Side-chain preferences of a minibinder against a DUF493 protein

A phenylalanine sits on the β-sheet of the DUF493 domain-containing protein from Thermodesulfobacteriota, in a hydrophobic patch bordered by tyrosines, lysines and arginine. A 65-residue minibinder lays helix 1 across this patch and brings helix 3 alongside. The structures and binding effects described here may be plausible, but all are computed and none is measured.

Target sequence: MMKVLQSDREGTLQEYPCDYMFKAFGPSEPHHNFVHKVHKAVNEILPVSRDALKQRPSSKGAYLCVSVVTYLHNEQQRQRIYQALQNIDGLKYLL

Starting binder: MEAEVDDMLDIANLALLDFDLGRVRSLLAQLEAEYAENGARMRPRLRDNVRITIEIARKFLAERQ

Predicted complex (target, then binder):
Amino acid sequence: MMKVLQSDREGTLQEYPCDYMFKAFGPSEPHHNFVHKVHKAVNEILPVSRDALKQRPSSKGAYLCVSVVTYLHNEQQRQRIYQALQNIDGLKYLL
Amino acid sequence: MEAEVDDMLDIANLALLDFDLGRVRSLLAQLEAEYAENGARMRPRLRDNVRITIEIARKFLAERQ
């Protein structure tokens, strides 16, 4: 499986403002603290409550999907959030 | 309907990361059915995510034949 991939829709036009759900897939290990890293990365660009995050572990328990609903005001916010998420150590890919 | 499809999407992508062949097959079938039945009514971003996940899952399974 690909390690930190952007979908080919990265250039898809998006009308603002909008609700936008980011999905980050990464390791579920407790010491990695992936959920916290996702929250911190998004929150630095656009403040979100911890309650805006949902997580789902993989069946085998090695991976997590962390979903974050945001209210984006412009394309720059979307791009900055993807950039911040891409920098998380151990990230597998983004949707 | 969209919340259920979004859950299937997450489970399918996690199964791909786990290399869980049986679960990938099962979720692919469900996503294909949802896309065929409801794809035109899905919000564009969900529809794109489903389409991409279907394509990745199909490729994954074809490589394991």

Each design mutates the baseline, meaning the best binder so far, beginning with the starting sequence. Mutations always refer to the binder.

The first design is D7→E/L14→E, both in helix 1. D7 forms a salt bridge with target R56, and L14 nestles among target F25, R56, S58, Y63, L64 and C65. The variant's predicted affinity is far lower than the baseline's. E7 touches target R56 without the salt bridge, while E14 leaves the patch to hydrogen-bond with target S59. A carboxylate probably suits the leucine's hydrophobic seat poorly, though either mutation could contribute.

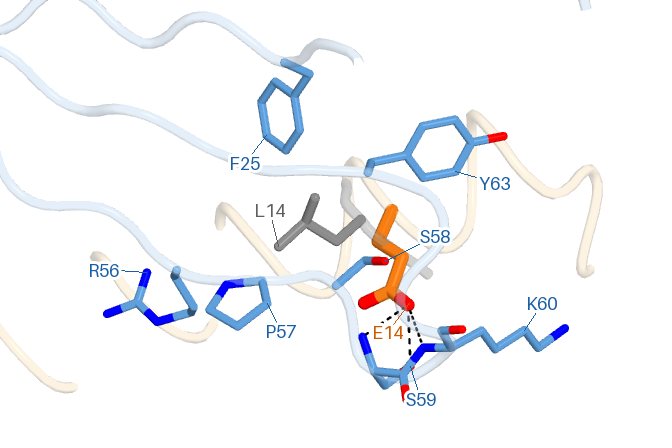
L14→E, with the old side chain in gray, the new one in orange, and target residues including F25, S59 and Y63 in blue. These views use one predicted model apiece and draw its polar contacts as dashes; the text goes by what most predictions agree on, which may be fewer bonds.

L14→V/D18→K changes that leucine along with a helix 1 aspartate that hydrogen-bonds to the target's S58–K60 loop. The modelled affinity trails the baseline's by a wide margin. No reliable bound arrangement emerges, so the explanation rests on chemistry: valine may underfill the patch, and lysine would put a positive charge beside target K60.

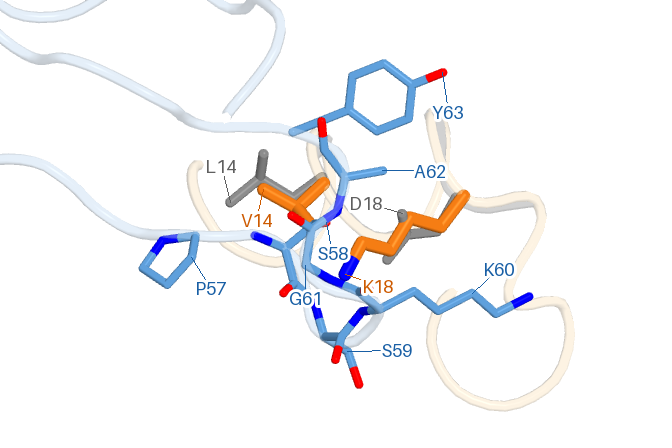
L14→V/D18→K laid onto the baseline's pose, near target S58, K60 and Y63.

D10→E/L16→D also falls in helix 1. D10 pairs with target K23 and touches target C65, while L16 rests against target M1. With these mutations, binding is expected to drop sharply. The binder's placement becomes uncertain. The longer acid might spoil the salt bridge geometry, or aspartate, a poor helix former, might unsettle the helix.

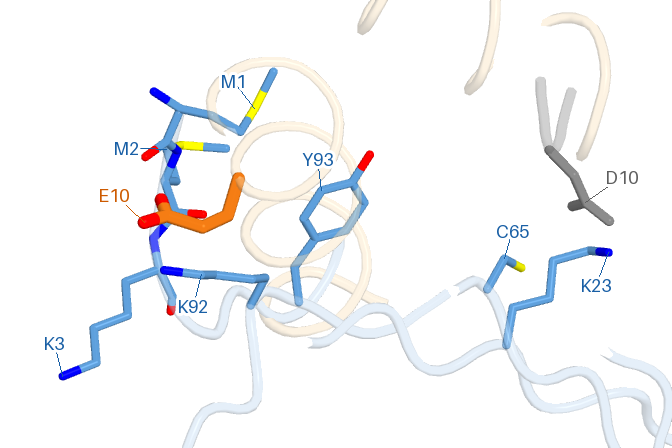
D10→E superimposed on the baseline's pose, with target K23 and C65.

D18→N/R45→H alters the loop-binding aspartate and a helix 3 arginine. R45 lies near the like charge of target R9 and hydrogen-bonds to target Y20, Y82 and the backbone of M21 and L95. Computed affinity is much lower than the baseline's. There is no dependable complex to inspect, and either mutation could have disrupted hydrogen bonding.

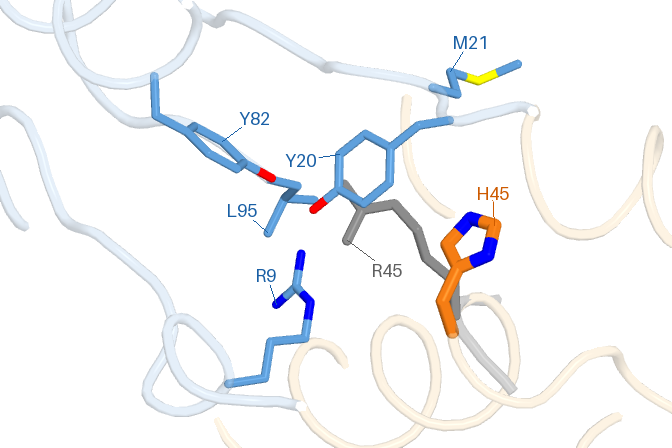
R45→H placed on the baseline's pose, among target R9, Y20, M21 and Y82.

In L17→V/I56→R, the helix 1 leucine contacts target F25, Y63 and K92, while the helix 3 isoleucine has no consistent partner. The predicted affinity exceeds the baseline's, and both mutations carry forward. V17 gives up target F25, and some hydrogen bonds from binder N13 and D18 disappear, but the binder's new R56 lies against target Y93. Arginine often packs well on aromatic rings, so this contact may outweigh the losses.

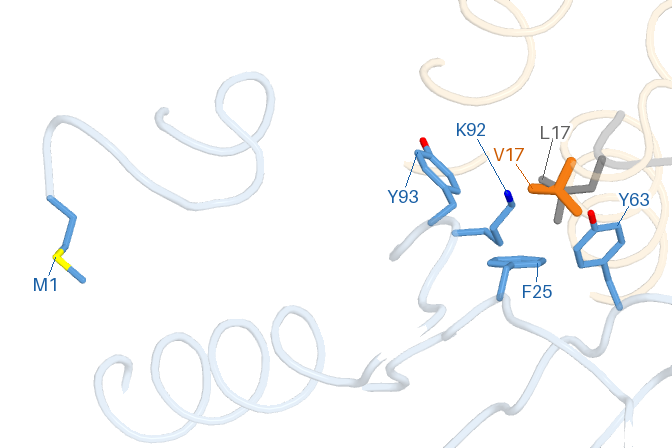
L17→V beside target F25, Y63 and K92.

L14→E/D18→E replaces the leucine in the hydrophobic patch and the aspartate, which in this baseline leans on target K60 and Y63. If both are applied, binding is predicted to fall steeply. The binder cannot be placed with confidence. Both designs containing E14 fare badly, which suggests that the patch resists a charge here.

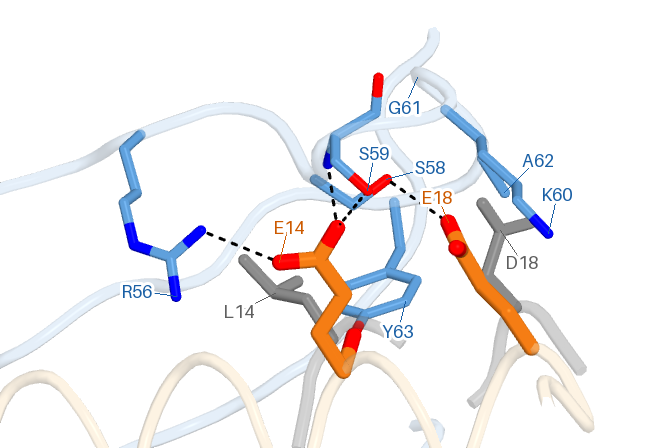
L14→E/D18→E with target R56, S58, K60 and Y63.

V17→W/R56→V swaps a valine touching target Y63 and K92, and the binder arginine touching target Y93. The variant's modelled affinity is lower than the baseline's. W17 keeps the valine's partners and reaches target Y93, which V56 only grazes. The indole may be too bulky, or losing the arginine may cost more than the ring returns.

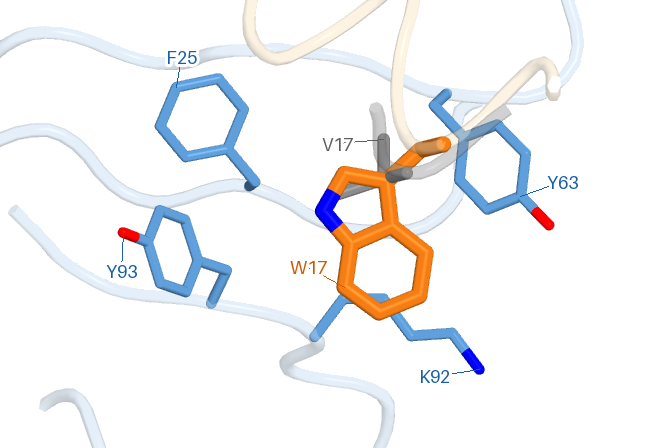
V17→W among target F25, Y63, K92 and Y93.

D18→N/D20→L removes two acids. D18 sits against target K60 and Y63, and D20, in the loop after helix 1, hydrogen-bonds to target S59. The computed affinity falls far short of the baseline's, with no trustworthy binding geometry. Negative charge near target K60 plausibly matters, since both designs with N18 do poorly, although neither isolates it.

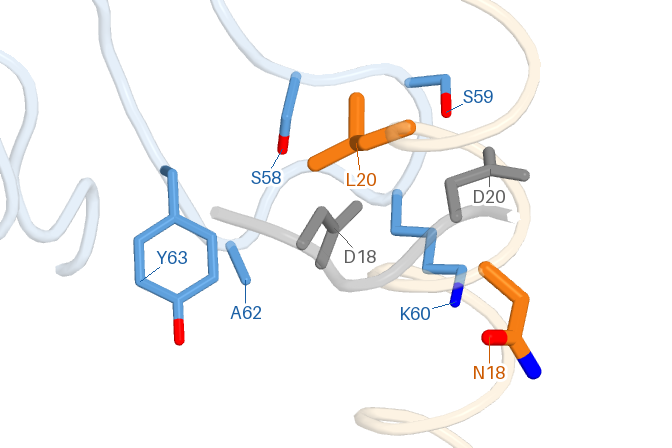
D18→N/D20→L overlaid on the baseline's pose, near target S59, K60 and Y63.

I11→E/V17→L changes a helix 1 isoleucine resting on target R56, and returns the valine beside target Y63 and K92 to leucine. With this pair, binding is expected to go up, and it becomes the baseline. E11 keeps the contact with target R56 and adds a salt bridge. L17 regains target F25, and binder D18 recovers backbone hydrogen bonds with target K60. Charge pairing and fuller hydrophobic packing may both help.

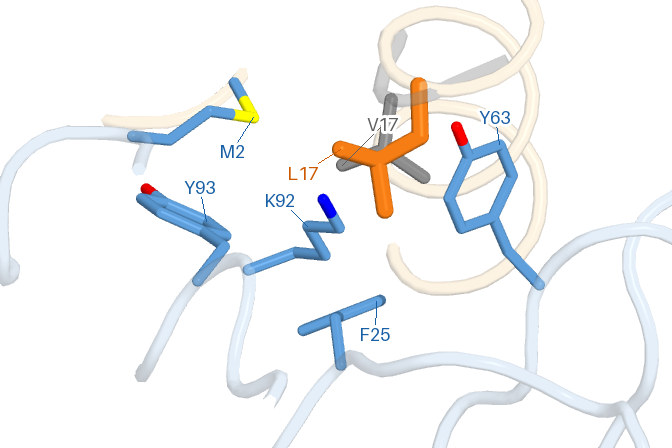
V17→L next to target F25, Y63 and K92.

L17→W/F19→Y replaces the leucine on target F25, Y63 and K92, plus a loop phenylalanine that brushes target K60. Predicted affinity is far lower than the baseline's. W17 loses target F25, and Y19 remains marginal. Packing of binder D10 on target K23 and binder N49 on target L95 also goes, suggesting that the large ring shifts how the binder sits.

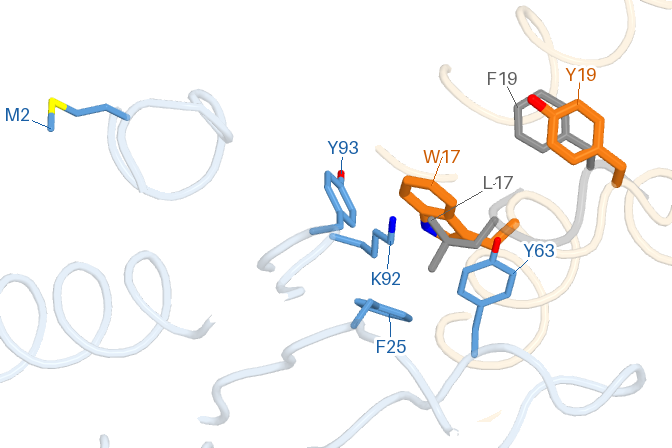
L17→W/F19→Y, shown with target F25, Y63, K92 and Y93.

E11→Y/D18→E changes the glutamate paired with target R56 and the aspartate hydrogen-bonded to target S58 and K60. The modelled affinity roughly equals that of the baseline, which stays. Y11 trades the salt bridge for a hydrogen bond while still lying against the arginine. E18 bonds to target S58 and the backbone of K60. Each replacement seems able to do much of its predecessor's job.

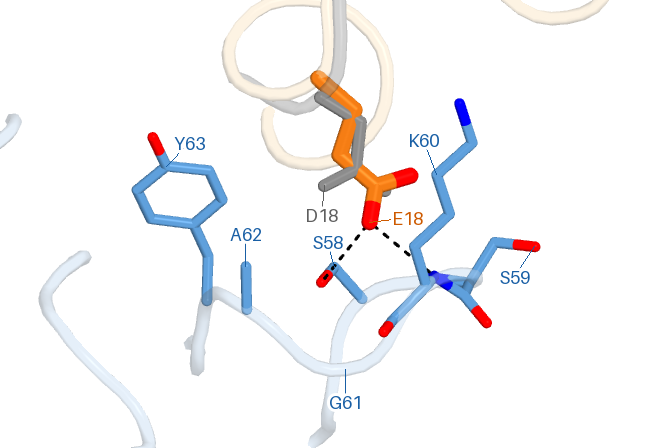
D18→E beside target S58, S59, K60 and Y63.

L17→F/D18→E again involves the leucine on target F25, Y63 and K92 and the aspartate holding the target loop. If these are introduced, binding is predicted to go down. F17 keeps the leucine's partners and adds target Y93, and E18 still holds the loop, so the contacts do not explain the loss. Since E18 appears tolerated alongside Y11, phenylalanine is the likelier cause.

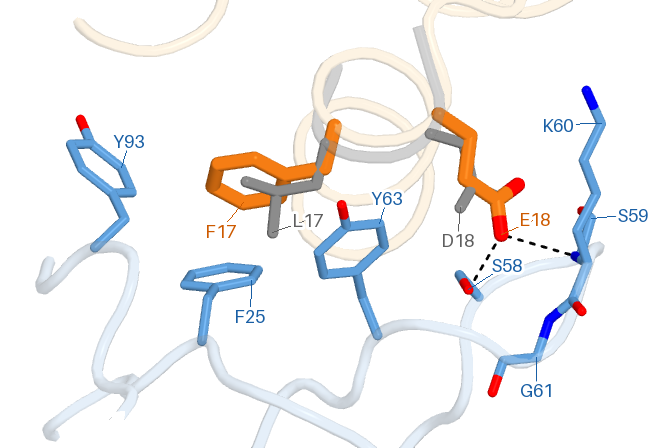
L17→F/D18→E with target F25, S58, K60, Y63 and Y93.

L9→E/D18→W mutates a helix 1 leucine touching target K23 and L95, together with the aspartate bonded to target S58 and K60. Computed affinity is much lower than the baseline's. No convincing complex results. Tryptophan lacks the acid's charge and may crowd the loop, though E9 could share the blame.

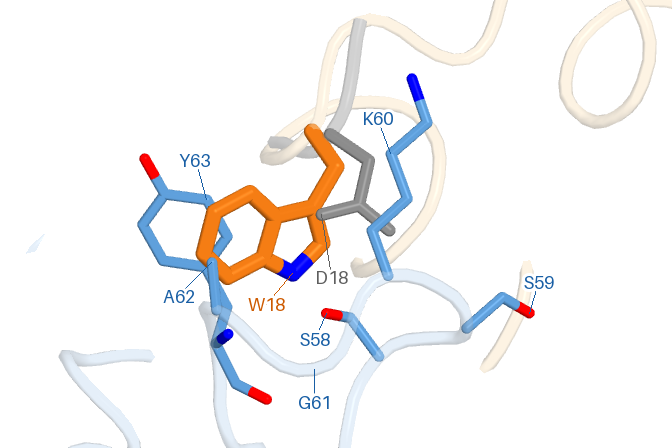
D18→W laid over the baseline's pose, near target S58, K60 and Y63.

L9→V/R45→N shortens both the leucine on target K23 and L95 and the arginine, which in this baseline only rests against target Y20. The predicted affinity surpasses the baseline's, so both mutations are kept. V9 retains target K23, while N45 retains target Y20 and hydrogen-bonds to the backbone of target M21. Nearby, binder N49 bonds to target R9 and binder I52 meets target L95. A neutral amide may let helix 3 settle beside the positive R9, although the valine's share is unknown.

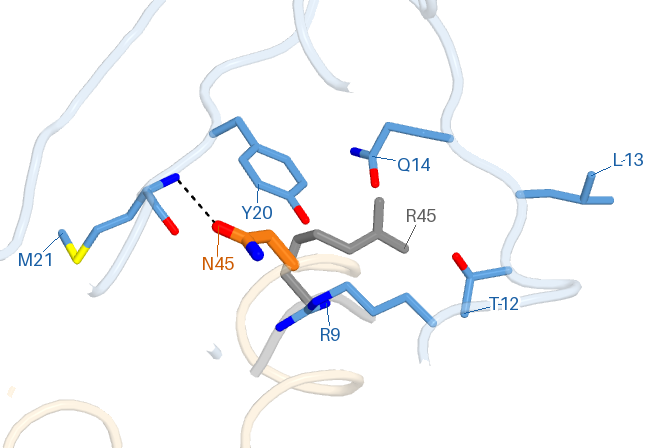
R45→N among target R9, Y20 and M21.

L17→F/N45→S changes the leucine on target F25, Y63 and K92 and the asparagine at target Y20 and M21. With both applied, binding is expected to decline. F17 again adds target Y93, while S45 touches target Y20 but misses the backbone hydrogen bond. The contacts of binder V9 with target K23 and binder R23 with target S59 also disappear. Serine may be too short, and the rigid ring may fit less well than leucine.

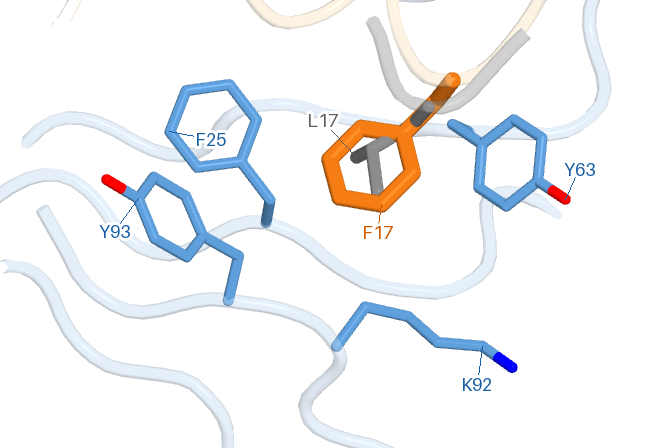
L17→F against target F25, Y63, K92 and Y93.

N45→Q/E55→R lengthens the amide at target Y20 and M21 and reverses the charge of a helix 3 glutamate with no lasting target contact. Modelled affinity is about the same, so the baseline stands. Q45 preserves the asparagine's interactions, R55 forms a salt bridge with target D8, and binder D48 bonds to target T12, while binder V9 loses target K23. The added polar contacts may do little more than replace interactions with water.

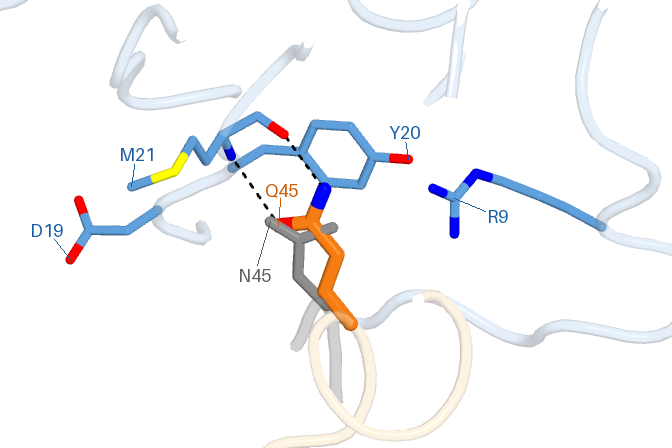
N45→Q near target R9, D19, Y20 and M21.

D18→E/I52→T alters the aspartate at target S58 and K60 and a helix 3 isoleucine touching target S7, R9 and L95. The computed affinity is about level with the baseline's, and neither mutation is kept. E18 maintains hydrogen bonds to the loop and adds target Y63, while T52 touches only target L95. Either both changes are mild or their effects offset.

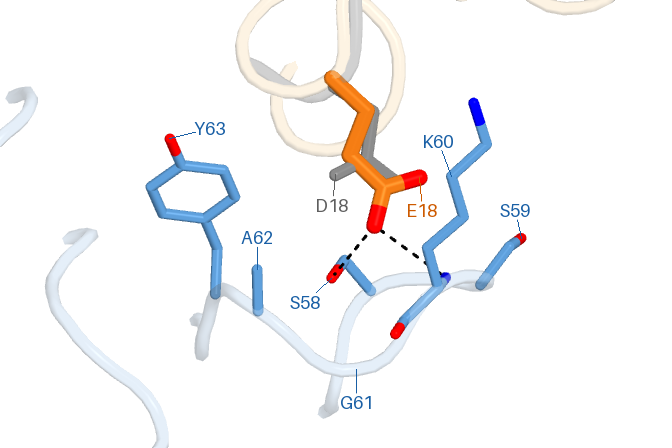
D18→E alongside target S58, K60 and Y63.

The best design overall carries L9→V/I11→E/R45→N/I56→R. It is predicted to bind far better than the start, with a confidently modelled interface.

Its sequence: MEAEVDDMVDEANLALLDFDLGRVRSLLAQLEAEYAENGARMRPNLRDNVRITIERARKFLAERQ

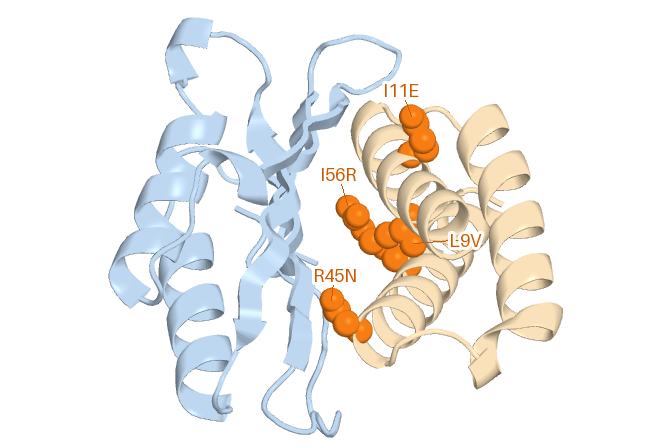
The whole final complex, with the target in pale blue, the binder in pale orange, and side chains that differ from the start as orange spheres.

Because the mutations come in pairs, preferences at single positions remain inferences. At the center, the predictions favor leucines at binder positions 14 and 17, covering target F25 and Y63. Around them they favor acids: binder D6, D7, D10 and E11 face target K23, K54 and R56, with tyrosine apparently tolerated at 11. Position 18 suits aspartate or glutamate, either of which can hydrogen-bond to the target's S58–K60 loop. On helix 3, they favor asparagine or glutamine at 45 to reach the backbone of target M21, and arginine at 56 against target Y93, supported by binder N49 and I52 near target R9 and L95.

The predictions argue against glutamate or valine at binder position 14, aromatic rings at 17 even when they touch more of the target, and any loss of the acid at 18.